# Mutating a nanobody against glyoxalase

The target was a glyoxalase, or possibly one domain of it: MNRVTHFEIPSEHPEVSMKFFADVFGWKFEQFCEQQYWLAISGDESTPGINGAIMKPVERNQPVCNTINVQNLDETIQKIEKAGGKIVKPKFAIPSYGWLAFFMDTDGNCHGIVEEDKAAR

The starting binder was a 124-residue nanobody: QVQLQESGGGLVQAGGSLRLSCTTSGFTFNFGIMSWFRQAPGEEREFVGAIYKLSGSKDYADSVKGRFTISRDNAKNTFYLQMNSLKTEDTAVYYCAKEEIPPSRFGARSEVYWGQGTQVTVSS

The site lay mostly on the target's strands and offered aromatic side chains (H6, F32, Y37, Y97) alongside charged ones (E8, E59, E116, K118). The nanobody met it with its binding loops, CDR1, CDR2 and CDR3. Numbering is sequential along each chain and follows no antibody scheme.

All structures and binding changes were computed by a model, and none was measured. Each step mutated the running best, initially the starting binder, and was compared with it.

## Step 1: Y52T and S55R

With Y52T and S55R, predicted binding suffered. In the binder's CDR2, Y52 had rested against target Y97, E116 and K118 and hydrogen-bonded to the backbone of target S96, while S55 had bonded to target E116. The model could not place the variant reliably, so its contacts were unknown. Losing the ring or crowding in an arginine could each have hurt, and both mutations were dropped.

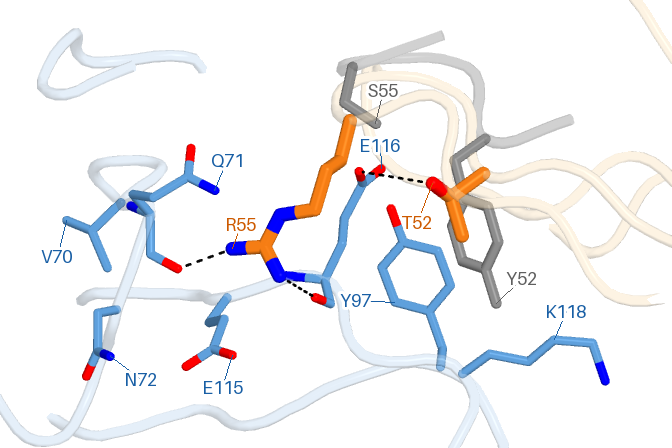
Y52T and S55R near target Y97, E116 and K118, with old side chains gray, new ones orange and target residues blue. Dashes in these pictures mark polar contacts in a single prediction; the text counts only contacts that most of the models share.

## Step 2: S55G

For S55G, the model expected binding to fall. Glycine has no hydroxyl to offer the carboxylate of target E116, and it also loosens a loop. Either might have mattered, although the variant's placement was too uncertain to tell. Serine stayed.

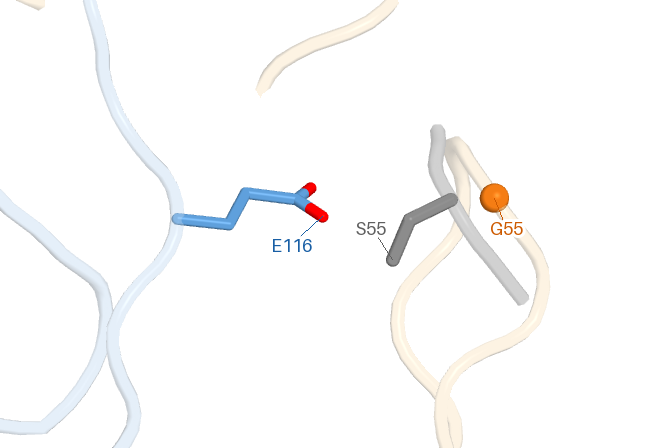
S55G beside target E116, with the variant laid onto the earlier design's pose.

## Step 3: N30P and D59G

The predicted effect of N30P and D59G was unfavorable. Binder N30, in CDR1, had hydrogen-bonded to the backbone of target T5, and binder D59, in CDR2, had lain against target K118. Proline lacks the side-chain amide and restricts the backbone, while glycine removes a negative charge beside a lysine. No trustworthy structure emerged to test either explanation, and the pair was discarded.

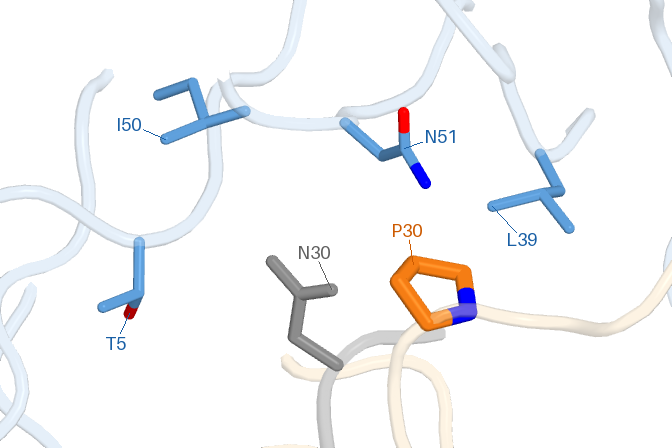
N30P among target T5, L39, I50 and N51.

## Step 4: N30S and Y52F

With N30S and Y52F, the modelled complex stayed about as strong as before. Binder S30 only grazed target T5 and N51. Binder F52, lacking a hydroxyl, lost the bond to target S96 but held its ring against Y97, E116, D117 and K118. Binder R109 also lost its backbone bond to target Q35. These hydrogen bonds therefore seemed dispensable here, but the running best was unchanged.

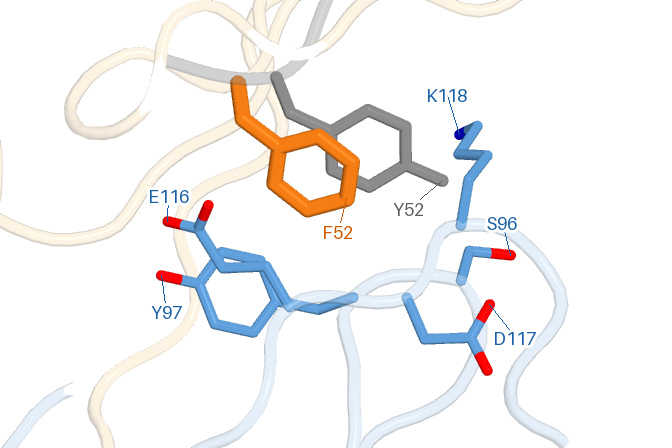
Y52F with target S96, Y97 and E116 to K118.

## Step 5: N30Y and Y52K

The binder with N30Y and Y52K was predicted to underperform the running best. Lysine might look a good partner for target E116, but it cost the binder its ring beside target Y97, and target K118 could repel it. Tyrosine meanwhile added bulk to CDR1. Without a dependable pose, the cause remained open, and neither was kept.

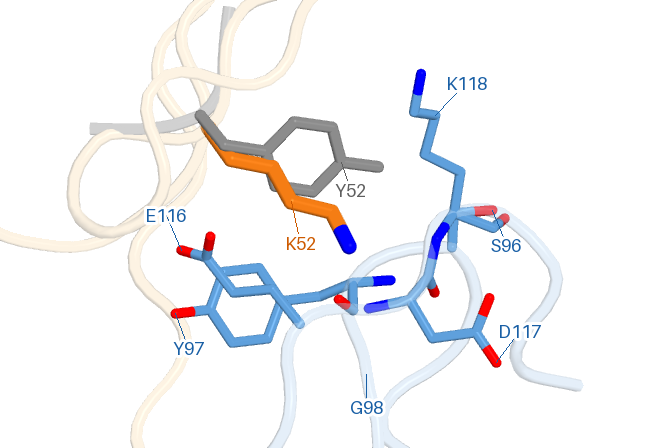
Y52K near target Y97, E116 and K118, with the variant laid onto the earlier design's pose.

## Step 6: Y52F and E111Y

The model's call for Y52F and E111Y was that binding was essentially flat. Binder F52 sat as in step 4, and Y111, in CDR3, touched target F32 and C33 just as the glutamate had. The binder's framework residue F47 gained contact with target K118, while binder R109 again lost its bond to target Q35. The added ring found no new partner, and the pair was not carried forward.

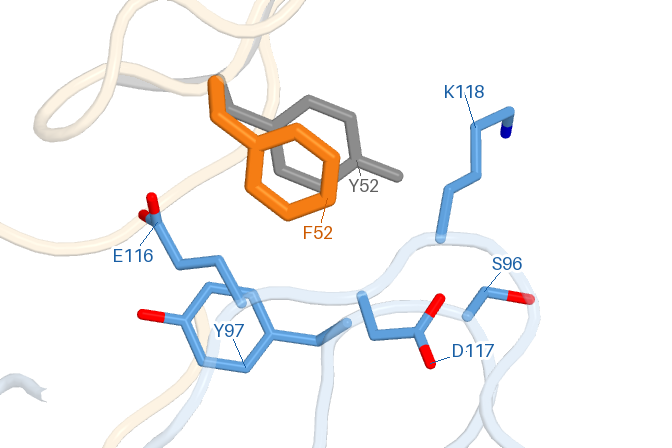
Y52F beside target Y97, E116, D117 and K118.

## Step 7: R105M

As for R105M, predicted binding was about the same. This CDR3 residue lost its salt bridge with target E59 but kept its backbone bond to target K89 and its packing against target K89 and F102. Methionine resembles the long nonpolar stem of arginine, so the stem probably mattered more than the charge. Salt bridges often yield little because both partners must shed water. The running best retained arginine.

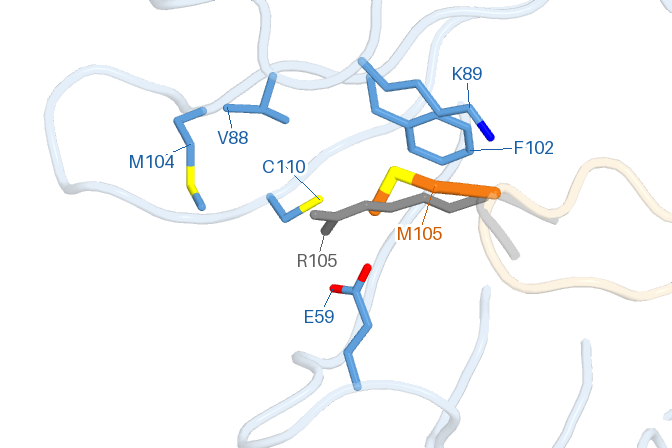
R105M among target E59, K89 and F102.

## Step 8: Y52H

For Y52H, the model expected binding to fall, and it found no convincing arrangement of the complex. Histidine is aromatic, but smaller and more polar than tyrosine or phenylalanine. This lone mutation suggested that the surface around target Y97 preferred a larger, more hydrophobic ring, which also fitted the threonine and lysine variants. Tyrosine stayed.

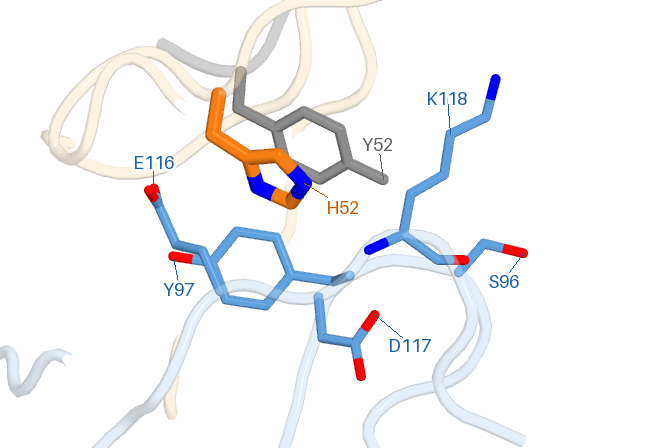
Y52H near target S96, Y97, E116 and K118.

## Step 9: S57D and R105S

The computed effect of S57D and R105S was unfavorable for binding. Binder S57, in CDR2, had made no steady contact with the target. Serine at binder position 105 lacked the long stem that arginine and methionine had laid against target K89 and F102. That loss was a plausible cause, but the pose was uncertain and the new aspartate could not be excluded. Both were dropped.

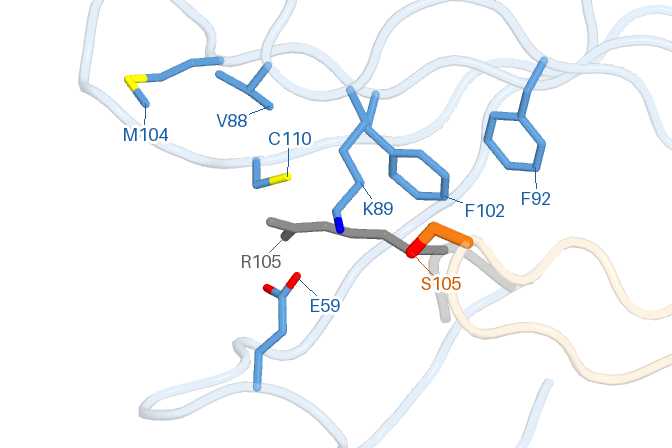
R105S with target E59, K89, F92 and F102.

## Step 10: R109S

Owing to R109S, the complex was predicted to weaken. This CDR3 arginine had made a backbone hydrogen bond to target Q35, a bond lost without evident cost in steps 4 and 6. The old contact thus did not explain the result, and the variant could not be positioned with confidence. Arginine was retained.

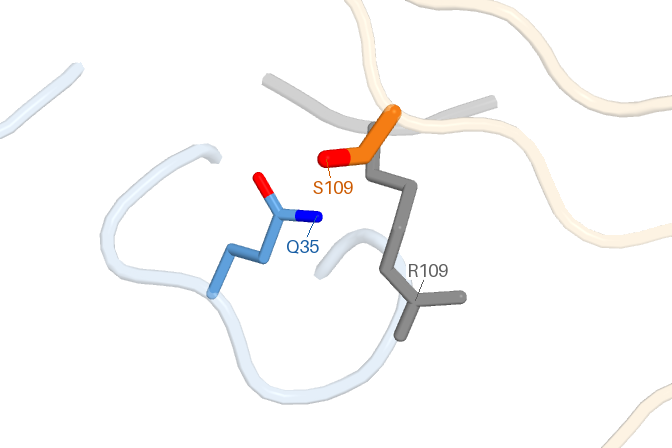
R109S beside target Q35.

## Step 11: P102A

The binder with P102A was predicted to outbind the running best by a wide margin, and replaced it. Alanine, in CDR3, met target F32 and Y37 just as proline had, so the contact changes lay elsewhere. Binder Y52 traded its bond to the backbone of target S96 for bonds to the backbone of Y97 and D117. Target K118 now lay against binder F47 instead of Y52 and D59.

Proline's ring restricts backbone geometry, and removing it may have let CDR3 relax and the whole nanobody settle differently. A mutation can matter even when its own partners stay the same.

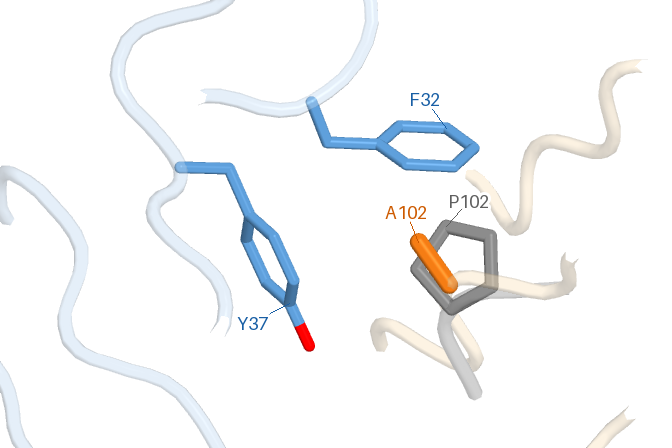
P102A against target F32 and Y37.

## Step 12: F31L and S110T

The model's call for F31L and S110T was that binding was up, and both joined P102A in the running best. In CDR1, F31 had packed against target T5, H6, Y97 and V114, whereas leucine only brushed T5, N69, Y97 and V114. In CDR3, T110 added light touches on target C33 and I94 to the one serine had made on F32.

Binder N30 now reached target I50 and N51, bonding to the latter's backbone. Binder F27 lost its bond to target E30, and binder A108 left target F92. A smaller residue at 31 may have let CDR1 shift toward N51, but neither mutation was tested alone.

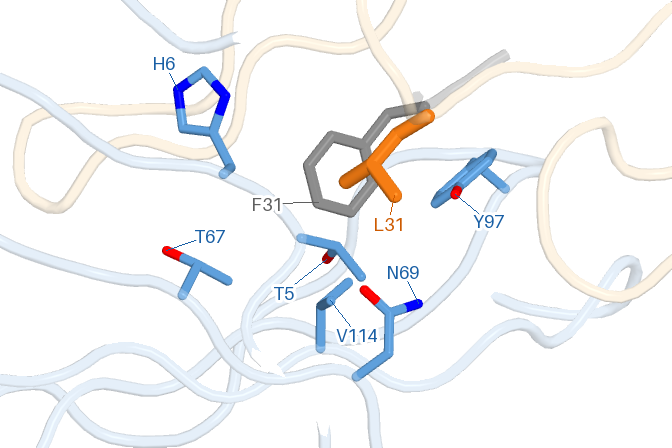
F31L among target T5, H6, N69, Y97 and V114.

## Step 13: T28G and Y52F

With T28G and Y52F, predicted binding improved, and both were carried forward. G28, in CDR1, kept the backbone bond that threonine had made to target N51. Binder F52 gave up tyrosine's hydrogen bonds and lay against target Y97, E116, D117 and K118. Binder F29 gained contact with target G52, and binder P103 formed a backbone bond to target H6. In exchange, binder F27 and N30 stopped packing against target K28 and N51 respectively, and binder K53 lost its salt bridge with target E45.

Glycine's flexibility may have helped CDR1 fit. Still, the earlier neutral results with Y52F came from another background, so the gain could not be assigned to T28G.

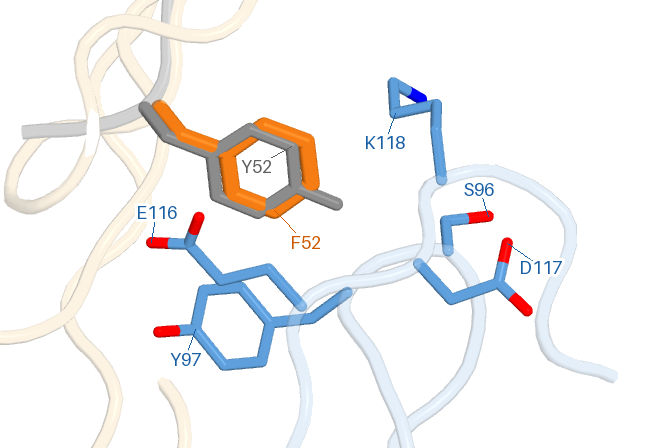
Y52F alongside target S96, Y97, E116, D117 and K118.

## Step 14: L31K

For L31K, the model expected binding to fall sharply. Lysine engaged the target more closely than leucine had, pressing on T5 and H6 and bonding to the T5 backbone. However, binder F29 lost target Y37, and binder N30 lost target I50 and its bond to N51. A charge probably sat poorly in this partly hydrophobic spot and displaced its loop neighbors, outweighing the new bond. Leucine stayed.

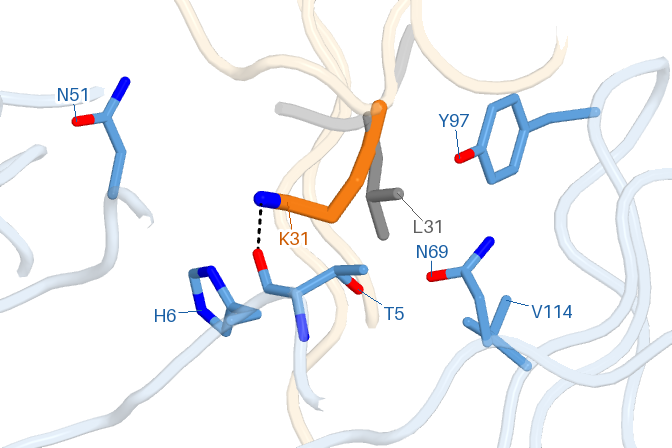
L31K near target T5, H6, N51 and Y97.

## Step 15: L31F and F106Y

The predicted effect of L31F and F106Y was strongly unfavorable, and neither was kept. Binder F31 recovered its original contacts. In CDR3, Y106 stayed against target V58, E59 and Q62 and bonded to E59, but lost phenylalanine's contact with target M55.

Gains elsewhere, including a salt bridge from binder D59 to target K118, came with losses: binder F29, N30 and F47 parted from target G52, I50 and K118 respectively. The disturbed CDR1 echoed step 14, although the hydroxyl at 106 could also have been responsible.

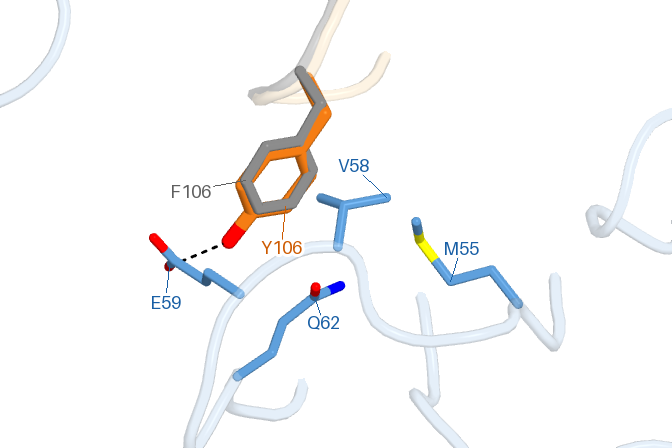
F106Y among target M55, V58, E59 and Q62.

## The final design

The overall best came from step 13 and carried T28G, F31L, Y52F, P102A and S110T. It was predicted to bind far better than the start, with a confidently modelled interface.

Its sequence was: QVQLQESGGGLVQAGGSLRLSCTTSGFGFNLGIMSWFRQAPGEEREFVGAIFKLSGSKDYADSVKGRFTISRDNAKNTFYLQMNSLKTEDTAVYYCAKEEIAPSRFGARTEVYWGQGTQVTVSS

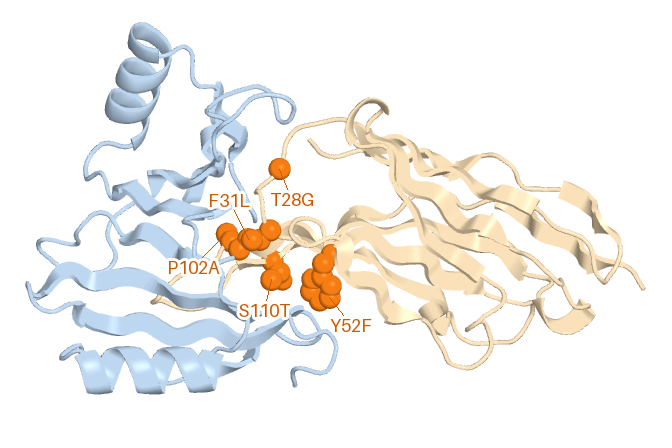
The final complex, with the target pale blue, the binder pale orange and side chains that differ from the start as orange spheres.

## What this target wants from a binder

The predictions favored hydrophobic packing, supported by hydrogen bonds. In CDR1, binder F29 covered target H6, F32, Y37 and L39, while G28 and N30 held target N51, with a modest nonpolar leucine preferred at binder position 31. In CDR2, they favored phenylalanine or tyrosine at 52 against target Y97, and serine at 55 for target E116.

In CDR3, alanine in place of proline at 102 gave the clearest gain. The favored loop also had a long side chain at 105, charged or not, phenylalanine at 106 and arginine at 109, which finally lay against target F32 and Y37. Binder I101, P103 and S104 made contacts too but, like F29, were never varied.

The predictions argued against lysine at binder position 31, histidine at 52, glycine at 55 and serine at 109. Evidence against phenylalanine at 31, threonine or lysine at 52, serine at 105 and tyrosine at 106 came only from paired mutations. Extra polar bonds were not favored when they came at the expense of the packing of binder F29 and N30.